Mutating a nanobody against an ArsR family transcriptional regulator

The starting design is a 124-residue nanobody (VHH) that uses all three CDR loops to sit against an ArsR family transcriptional regulator from Pseudomonadota. Every structure and every effect on binding described here is computed, with none measured. Residues are numbered sequentially along each chain, so these are not standard antibody numbers.

Target: MSKTFTDRLREDRRLVLLRLLSEQPGYRANSSNLHAGLYALGIAATRDDVTTDLHWLREQSLVRLESLPEVPDLTIASITSRGDDVVRGIAIVPGVRRPGPR

Starting nanobody: QVQLQESGGGLVQAGGSLRLSCTTSGFTSGSNIVSWFRQAPGEEREFVGAISWLFGTTDYADSVKGRFTISRDNAKNTFYLQMNSLKTEDTAVYYCAKQKIVTGDLTVESVAYWGQGTQVTVSS

CDR2 lies mainly against a helix near the target's N-terminus. Its Phe55 rests on target Asp12, Leu15, Val16 and Arg97, and makes a backbone hydrogen bond to that arginine. Binder Thr57 fits against target Phe5, Arg8 and Leu9 while hydrogen bonding to Asp12 and Arg97. The backbone of binder Thr58 bonds to target Arg8, and binder Asp59 and Leu106 both lean on target Phe5.

A second patch centres on a target loop. Asn32 in CDR1 hydrogen bonds to the backbone of target Gly42, and Leu54 in CDR2 meets target Ile43. From CDR3, Ile101 covers target Tyr39, Gly42 and Ala44, with binder Thr103 also resting on that alanine. Each variant is compared with the baseline, meaning the best design up to that point.

The first variant is Val34Tyr, in CDR1, and it is predicted to bind better. Neither valine nor tyrosine makes a lasting contact with the target. Nearby, binder Asn32 trades a hydrogen bond to the backbone of target Gly42 for one to the backbone of Leu41. The larger ring may help indirectly by adjusting how the loops sit, though the contacts do not establish that. Tyr34 goes into the baseline.

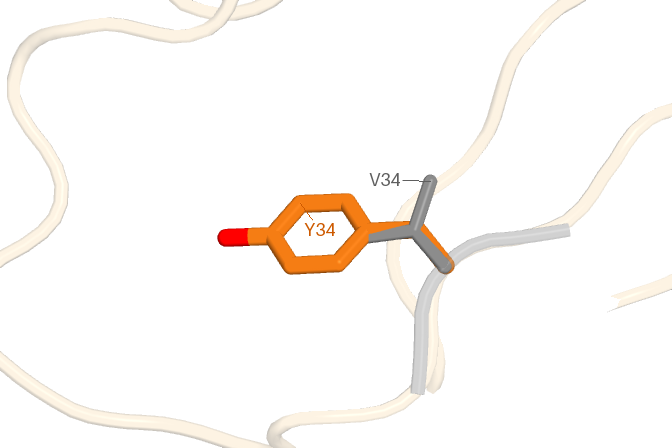
Val34Tyr, with no target residue near enough to draw; close-ups show the old side chain in gray, the new one in orange and any target residues in blue. Here and below, any dashes link polar atoms that lie close in one sampled model; the text counts only contacts that most of the models share.

With Leu106Tyr, in CDR3, the nanobody is predicted to bind much worse. Leucine makes a nonpolar contact with target Phe5, while the variant has no reliable placement on the target. Pairing two aromatic rings can be favorable, but tyrosine is longer, flatter and tipped with a hydroxyl, and it may not fit the space that leucine fills. Leu106 stays.

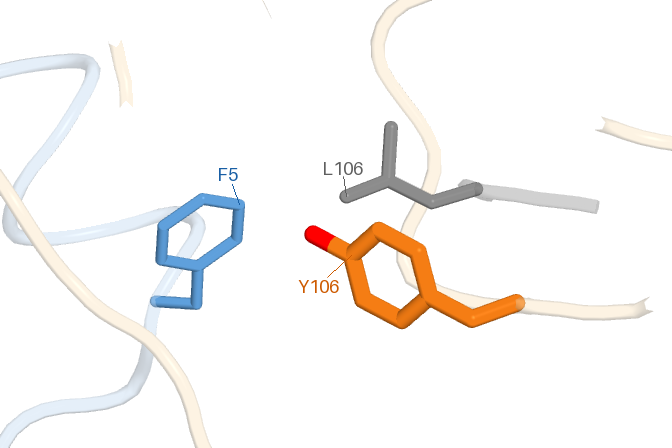
Leu106Tyr beside target Phe5.

Thr57Tyr + Ile101Phe changes CDR2 and CDR3 together and is predicted to bind far worse. In the baseline, Thr57 lies against target Phe5 and Arg8 and hydrogen bonds to Asp12 and Arg97, while binder Ile101 rests on target Tyr39 and Ala44. The variant's contacts are too uncertain to describe. Large rings could crowd either patch, so neither mutation can be blamed alone, and both are dropped.

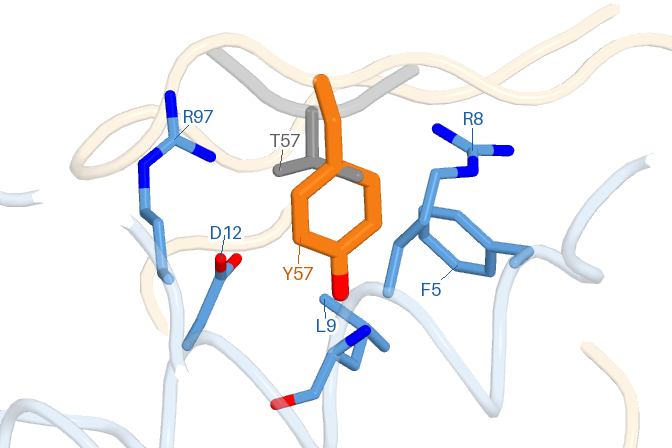
Thr57Tyr laid onto the earlier design's pose, among target Phe5, Arg8, Leu9, Asp12 and Arg97.

Ser31Arg, in CDR1, is predicted to bind much worse than the baseline. The serine only grazes target Gly42, yet with arginine no convincing complex emerges. A plausible reading is that a long, charged side chain finds neither room nor an acidic partner on this uncharged stretch of target loop. Serine is retained.

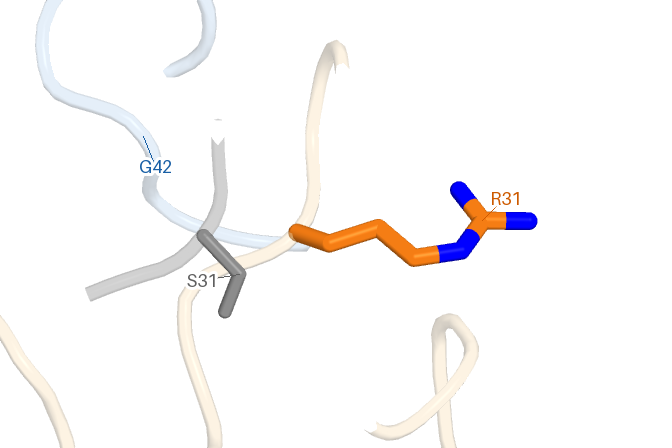
Ser31Arg near target Gly42.

The pair Ser31Leu + Ser52Ala is predicted to bind worse. Both serines make only marginal contact, Ser31 with target Gly42 and Ser52, in CDR2, with target Leu9. Where their replacements sit is uncertain. Each mutation removes a hydroxyl that might support a loop or interact with water, but their effects cannot be separated. The baseline is unchanged.

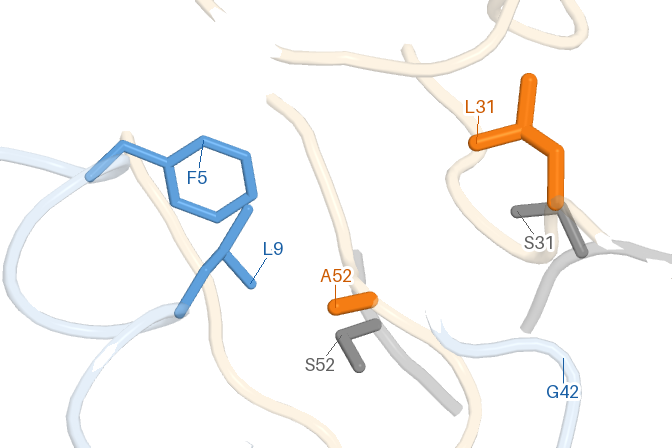
Ser31Leu + Ser52Ala, with target Phe5, Leu9 and Gly42.

Combining CDR1 and CDR3 mutations as Gly30Asp + Val102Ser gives a variant that is predicted to bind far worse. Gly30 brushes target Gly42 and Val102 brushes target Ala44, and the mutated nanobody has no dependable pose. So little direct contact is at stake that loop shape is a reasonable suspect: glycine allows unusual backbone angles, and branched valine favors an extended chain. Either loss could matter, and neither mutation is kept.

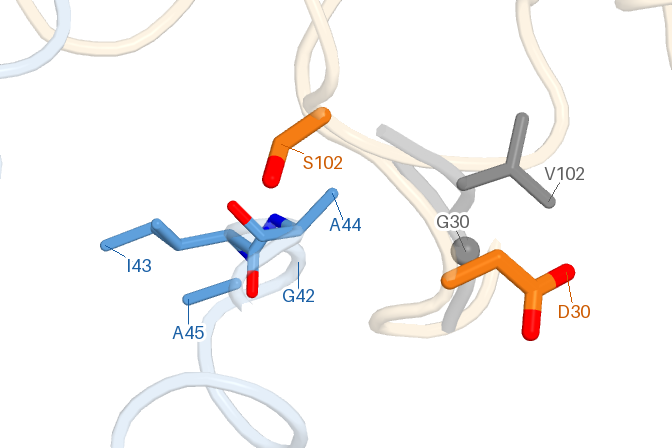
Gly30Asp + Val102Ser superimposed on the earlier design's pose, alongside target Gly42, Ile43, Ala44 and Ala45.

When the mutation is Asn32Leu, the design is predicted to bind much worse. In the baseline, this CDR1 asparagine hydrogen bonds to the backbone of target Leu41, and its own backbone pairs with that of target Gly42. Leucine is similar in size but has no amide, and the variant cannot be placed with confidence. Exposed target backbone probably wants a polar partner here, so asparagine looks the better match, and it stays.

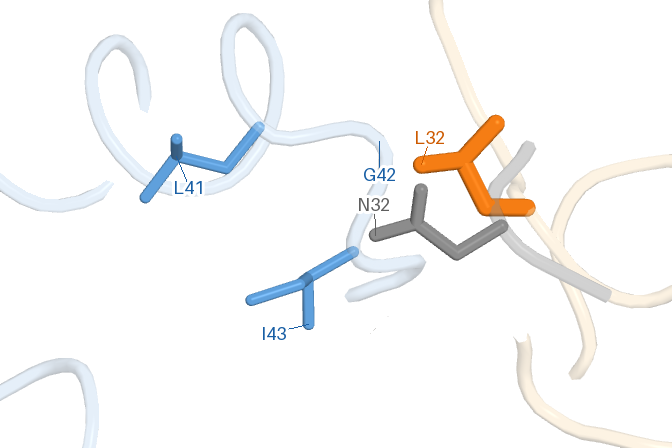
Asn32Leu next to target Leu41, Gly42 and Ile43.

Gly30Gln on its own is predicted to bind worse. Glutamine skims target Gly42 just as glycine does, so the contacts do not explain the difference. A need for glycine's backbone freedom in CDR1 would fit both this result and the earlier pair containing Gly30Asp, but that remains an inference. The baseline keeps Gly30.

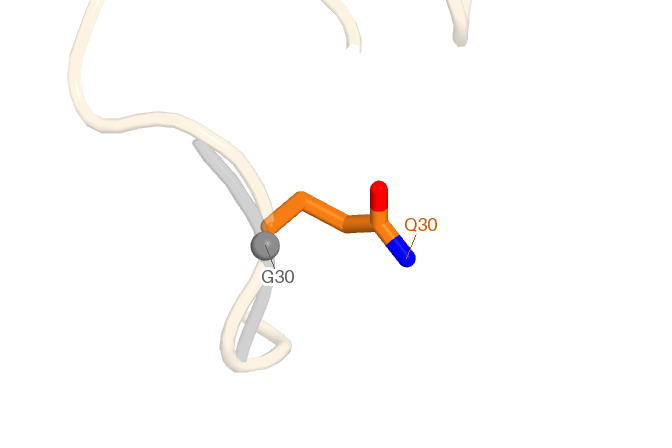
Gly30Gln, with no target residue close enough to be shown.

In CDR2, Thr58Trp is predicted to bind far worse. Thr58 hydrogen bonds to target Arg8 through its backbone, which tryptophan could in principle also do, yet the variant finds no well-defined position on the target. Exchanging a small, beta-branched residue for a bulky indole may disturb the strand that presents that backbone. The mutation is set aside.

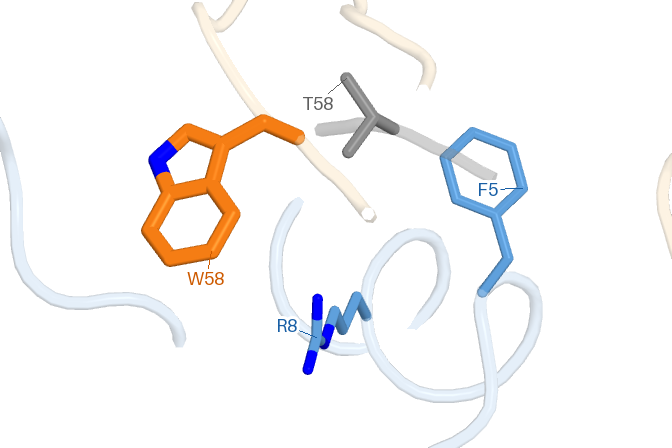
Thr58Trp with target Phe5 and Arg8.

The Asn32Asp variant is predicted to bind much worse. The baseline's hydrogen bonds to target Leu41 and Gly42 give way to an arrangement too uncertain to read. Aspartate has almost the shape of asparagine, but its side chain is negative and cannot donate a hydrogen bond to a backbone carbonyl. Together with Asn32Leu, this suggests that the neutral amide matters more than size alone. Asn32 remains.

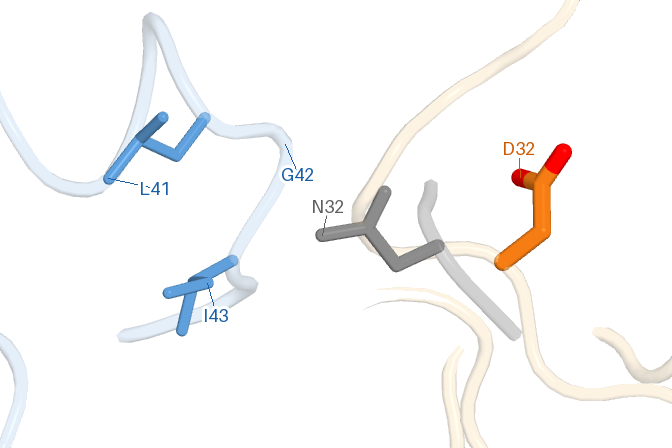
Asn32Asp beside target Leu41, Gly42 and Ile43.

The CDR2 pair Ser52Thr + Leu54Ile is predicted to bind much better. Thr52 keeps the light touch on target Leu9 and adds one on Asp12, while binder Ile54 rests on target Ile43 as leucine does. Elsewhere, binder Asn32 loses its hydrogen bond to the backbone of target Leu41, so that particular bond appears dispensable in this setting.

These small contact changes hardly account for so large a gain. Both new residues are beta-branched, which restricts backbone motion, so they may steady CDR2 in a suitable shape while preserving each position's polarity. How the credit divides between them is unknown. Both join Tyr34 in the baseline.

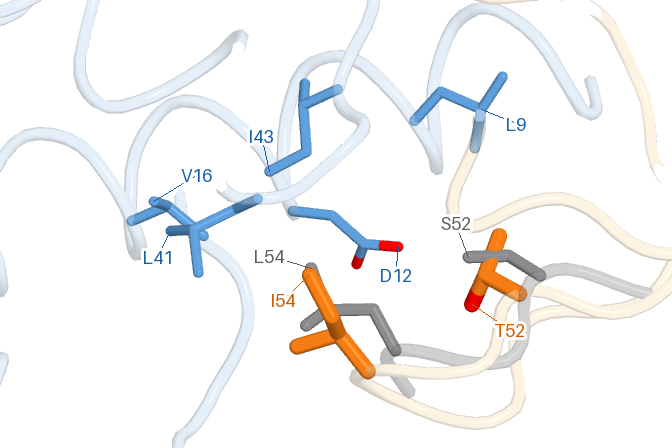
Ser52Thr + Leu54Ile among target Leu9, Asp12, Val16, Leu41 and Ile43.

Against that updated baseline, Val102Pro in CDR3 is predicted to bind far worse. Proline sits more firmly on target Ala44 than valine does. Binder Asn32 also gains a hydrogen bond to the backbone of target Gly42, and binder Ile54 reaches target Leu41, but binder Thr103 loses its contact with target Ala44. Proline locks a backbone angle and removes an NH, which may distort CDR3 at a cost the added contacts cannot repay. Valine stays.

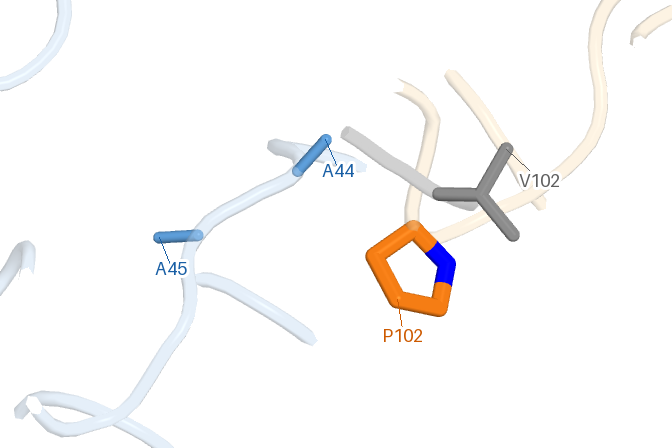
Val102Pro next to target Ala44 and Ala45.

Phe55Ala, in CDR2, is predicted to bind much worse. In the current baseline, phenylalanine spans target Asp12, Leu15, Val16, Arg19 and Arg97. Alanine retains only the contact with Asp12 and the backbone hydrogen bond to Arg97. Since that bond survives, the loss most likely comes from removing the ring, which covers nonpolar helix surface and can lie against arginine side chains. Phe55 is kept.

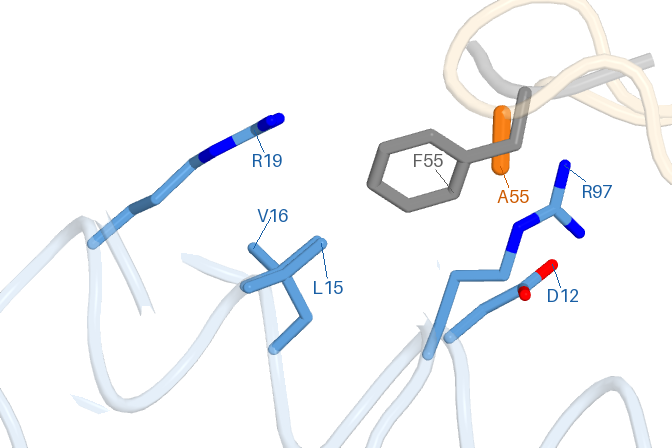
Phe55Ala with target Asp12, Leu15, Val16, Arg19 and Arg97.

A variant carrying Ser31Asn + Phe55Leu is predicted to bind far worse. It alters both the glancing contact with target Gly42 and the broad one on the target helix, and no trustworthy pose results. Leucine is hydrophobic but may lack the reach and flat face of phenylalanine. The CDR1 mutation could contribute too, so this is not a clean test of leucine. Neither is carried forward.

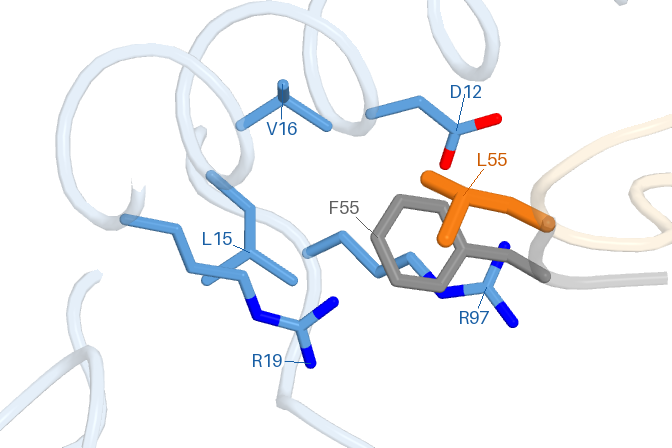
Phe55Leu among target Asp12, Leu15, Val16, Arg19 and Arg97.

With Phe55His alone, the nanobody is predicted to bind worse. Histidine holds on to target Asp12, Leu15 and Arg97, including the backbone hydrogen bond, but loses Val16 and Arg19. The penalty is milder than with alanine, consistent with a smaller, more polar ring doing part of phenylalanine's job. The baseline stands.

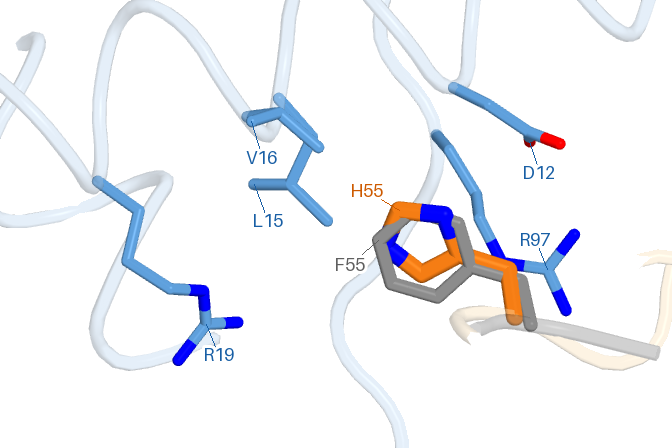
Phe55His alongside target Asp12, Leu15, Val16, Arg19 and Arg97.

Thr52Asp is predicted to bind much worse. The CDR2 threonine lies just within reach of target Leu9 and Asp12, whereas the aspartate variant has no clear docking position. A carboxylate here would face one nonpolar residue and another negative charge, making repulsion and the cost of shedding water likely explanations. Thr52 remains in place.

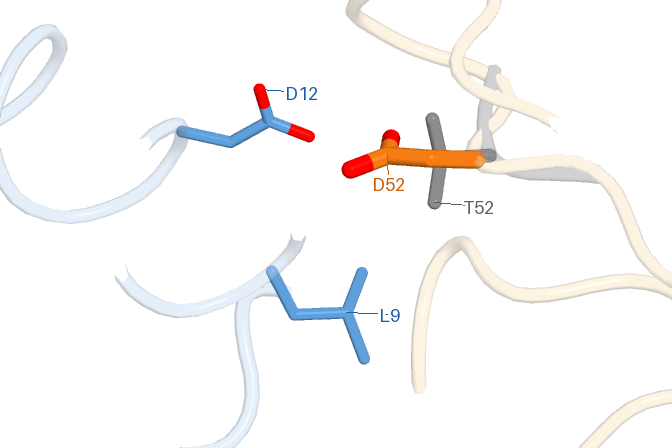
Thr52Asp near target Leu9 and Asp12.

Further along CDR2, Thr57Gln is predicted to bind far worse. Threonine tucks against target Phe5 and Arg8 and hydrogen bonds to Asp12 and Arg97, and none of this can be confirmed in the poorly defined variant complex. Glutamine can form hydrogen bonds too, but its polar group sits farther from the backbone and probably overshoots these partners. It is not adopted.

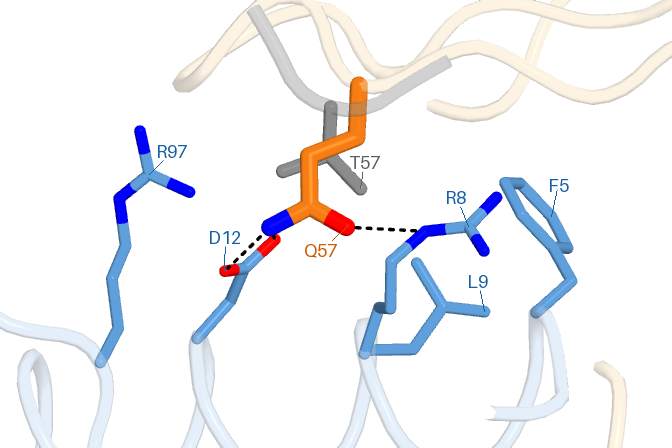
Thr57Gln with target Phe5, Arg8, Leu9, Asp12 and Arg97.

Phe55Gln + Thr57Asp is predicted to bind much worse than the baseline. It replaces both the ring on the target helix and the hydroxyl near target Asp12 and Arg97, leaving the binding geometry unresolved. Glutamine is probably a poor cover for target Leu15 and Val16, and although aspartate might attract the target's arginines, it would also sit near Asp12. The separate costs are unknown, and both mutations are discarded.

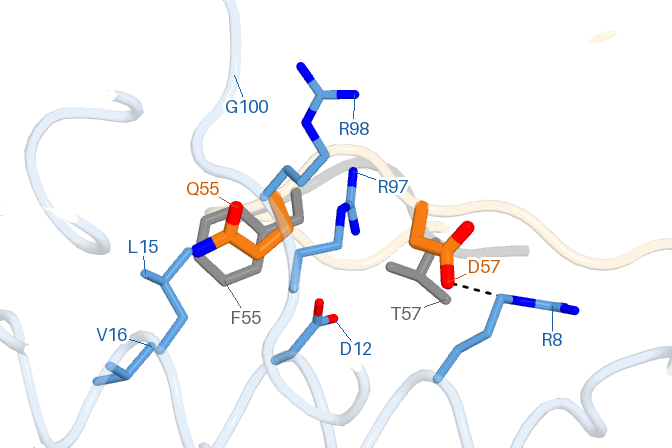
Phe55Gln + Thr57Asp with target residues including Arg8, Asp12, Leu15, Val16 and Arg97.

The best design overall is Val34Tyr + Ser52Thr + Leu54Ile. It is predicted to bind much better than the starting nanobody, with moderate confidence in the modelled interface.

Final nanobody: QVQLQESGGGLVQAGGSLRLSCTTSGFTSGSNIYSWFRQAPGEEREFVGAITWIFGTTDYADSVKGRFTISRDNAKNTFYLQMNSLKTEDTAVYYCAKQKIVTGDLTVESVAYWGQGTQVTVSS

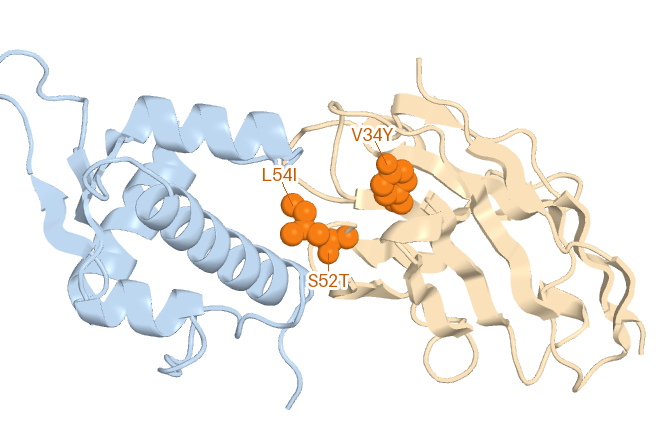
The whole final complex, with the target in pale blue, the binder in pale orange and the side chains that differ from the start as orange spheres.

For this target, the predictions favor a binder that holds both the N-terminal helix and the loop around Gly42. On the helix side, they call for a nonpolar aromatic ring at binder position 55 and a compact, hydroxyl-bearing threonine at 57, near target Asp12 and Arg97. Binder Thr58 supplies a backbone bond to target Arg8, while binder Asp59 and the aliphatic Leu106 meet target Phe5. On the loop side, they favor the neutral amide of binder Asn32 by target Gly42, a branched hydrophobic residue at binder 54 against target Ile43, and binder Ile101 and Thr103 over the stretch from target Tyr39 to Ala45.

The predicted gains come from around these main contacts: binder Thr52 and Ile54 as a pair, and Tyr34 with no steady target contact of its own. The things to avoid in the binder are a smaller or more polar residue at 55, negative charge at 32 or 52, leucine at 32, proline at 102, and the bulkier replacements tried at 30, 31, 57, 58 and 106, even where the original residue scarcely meets the target.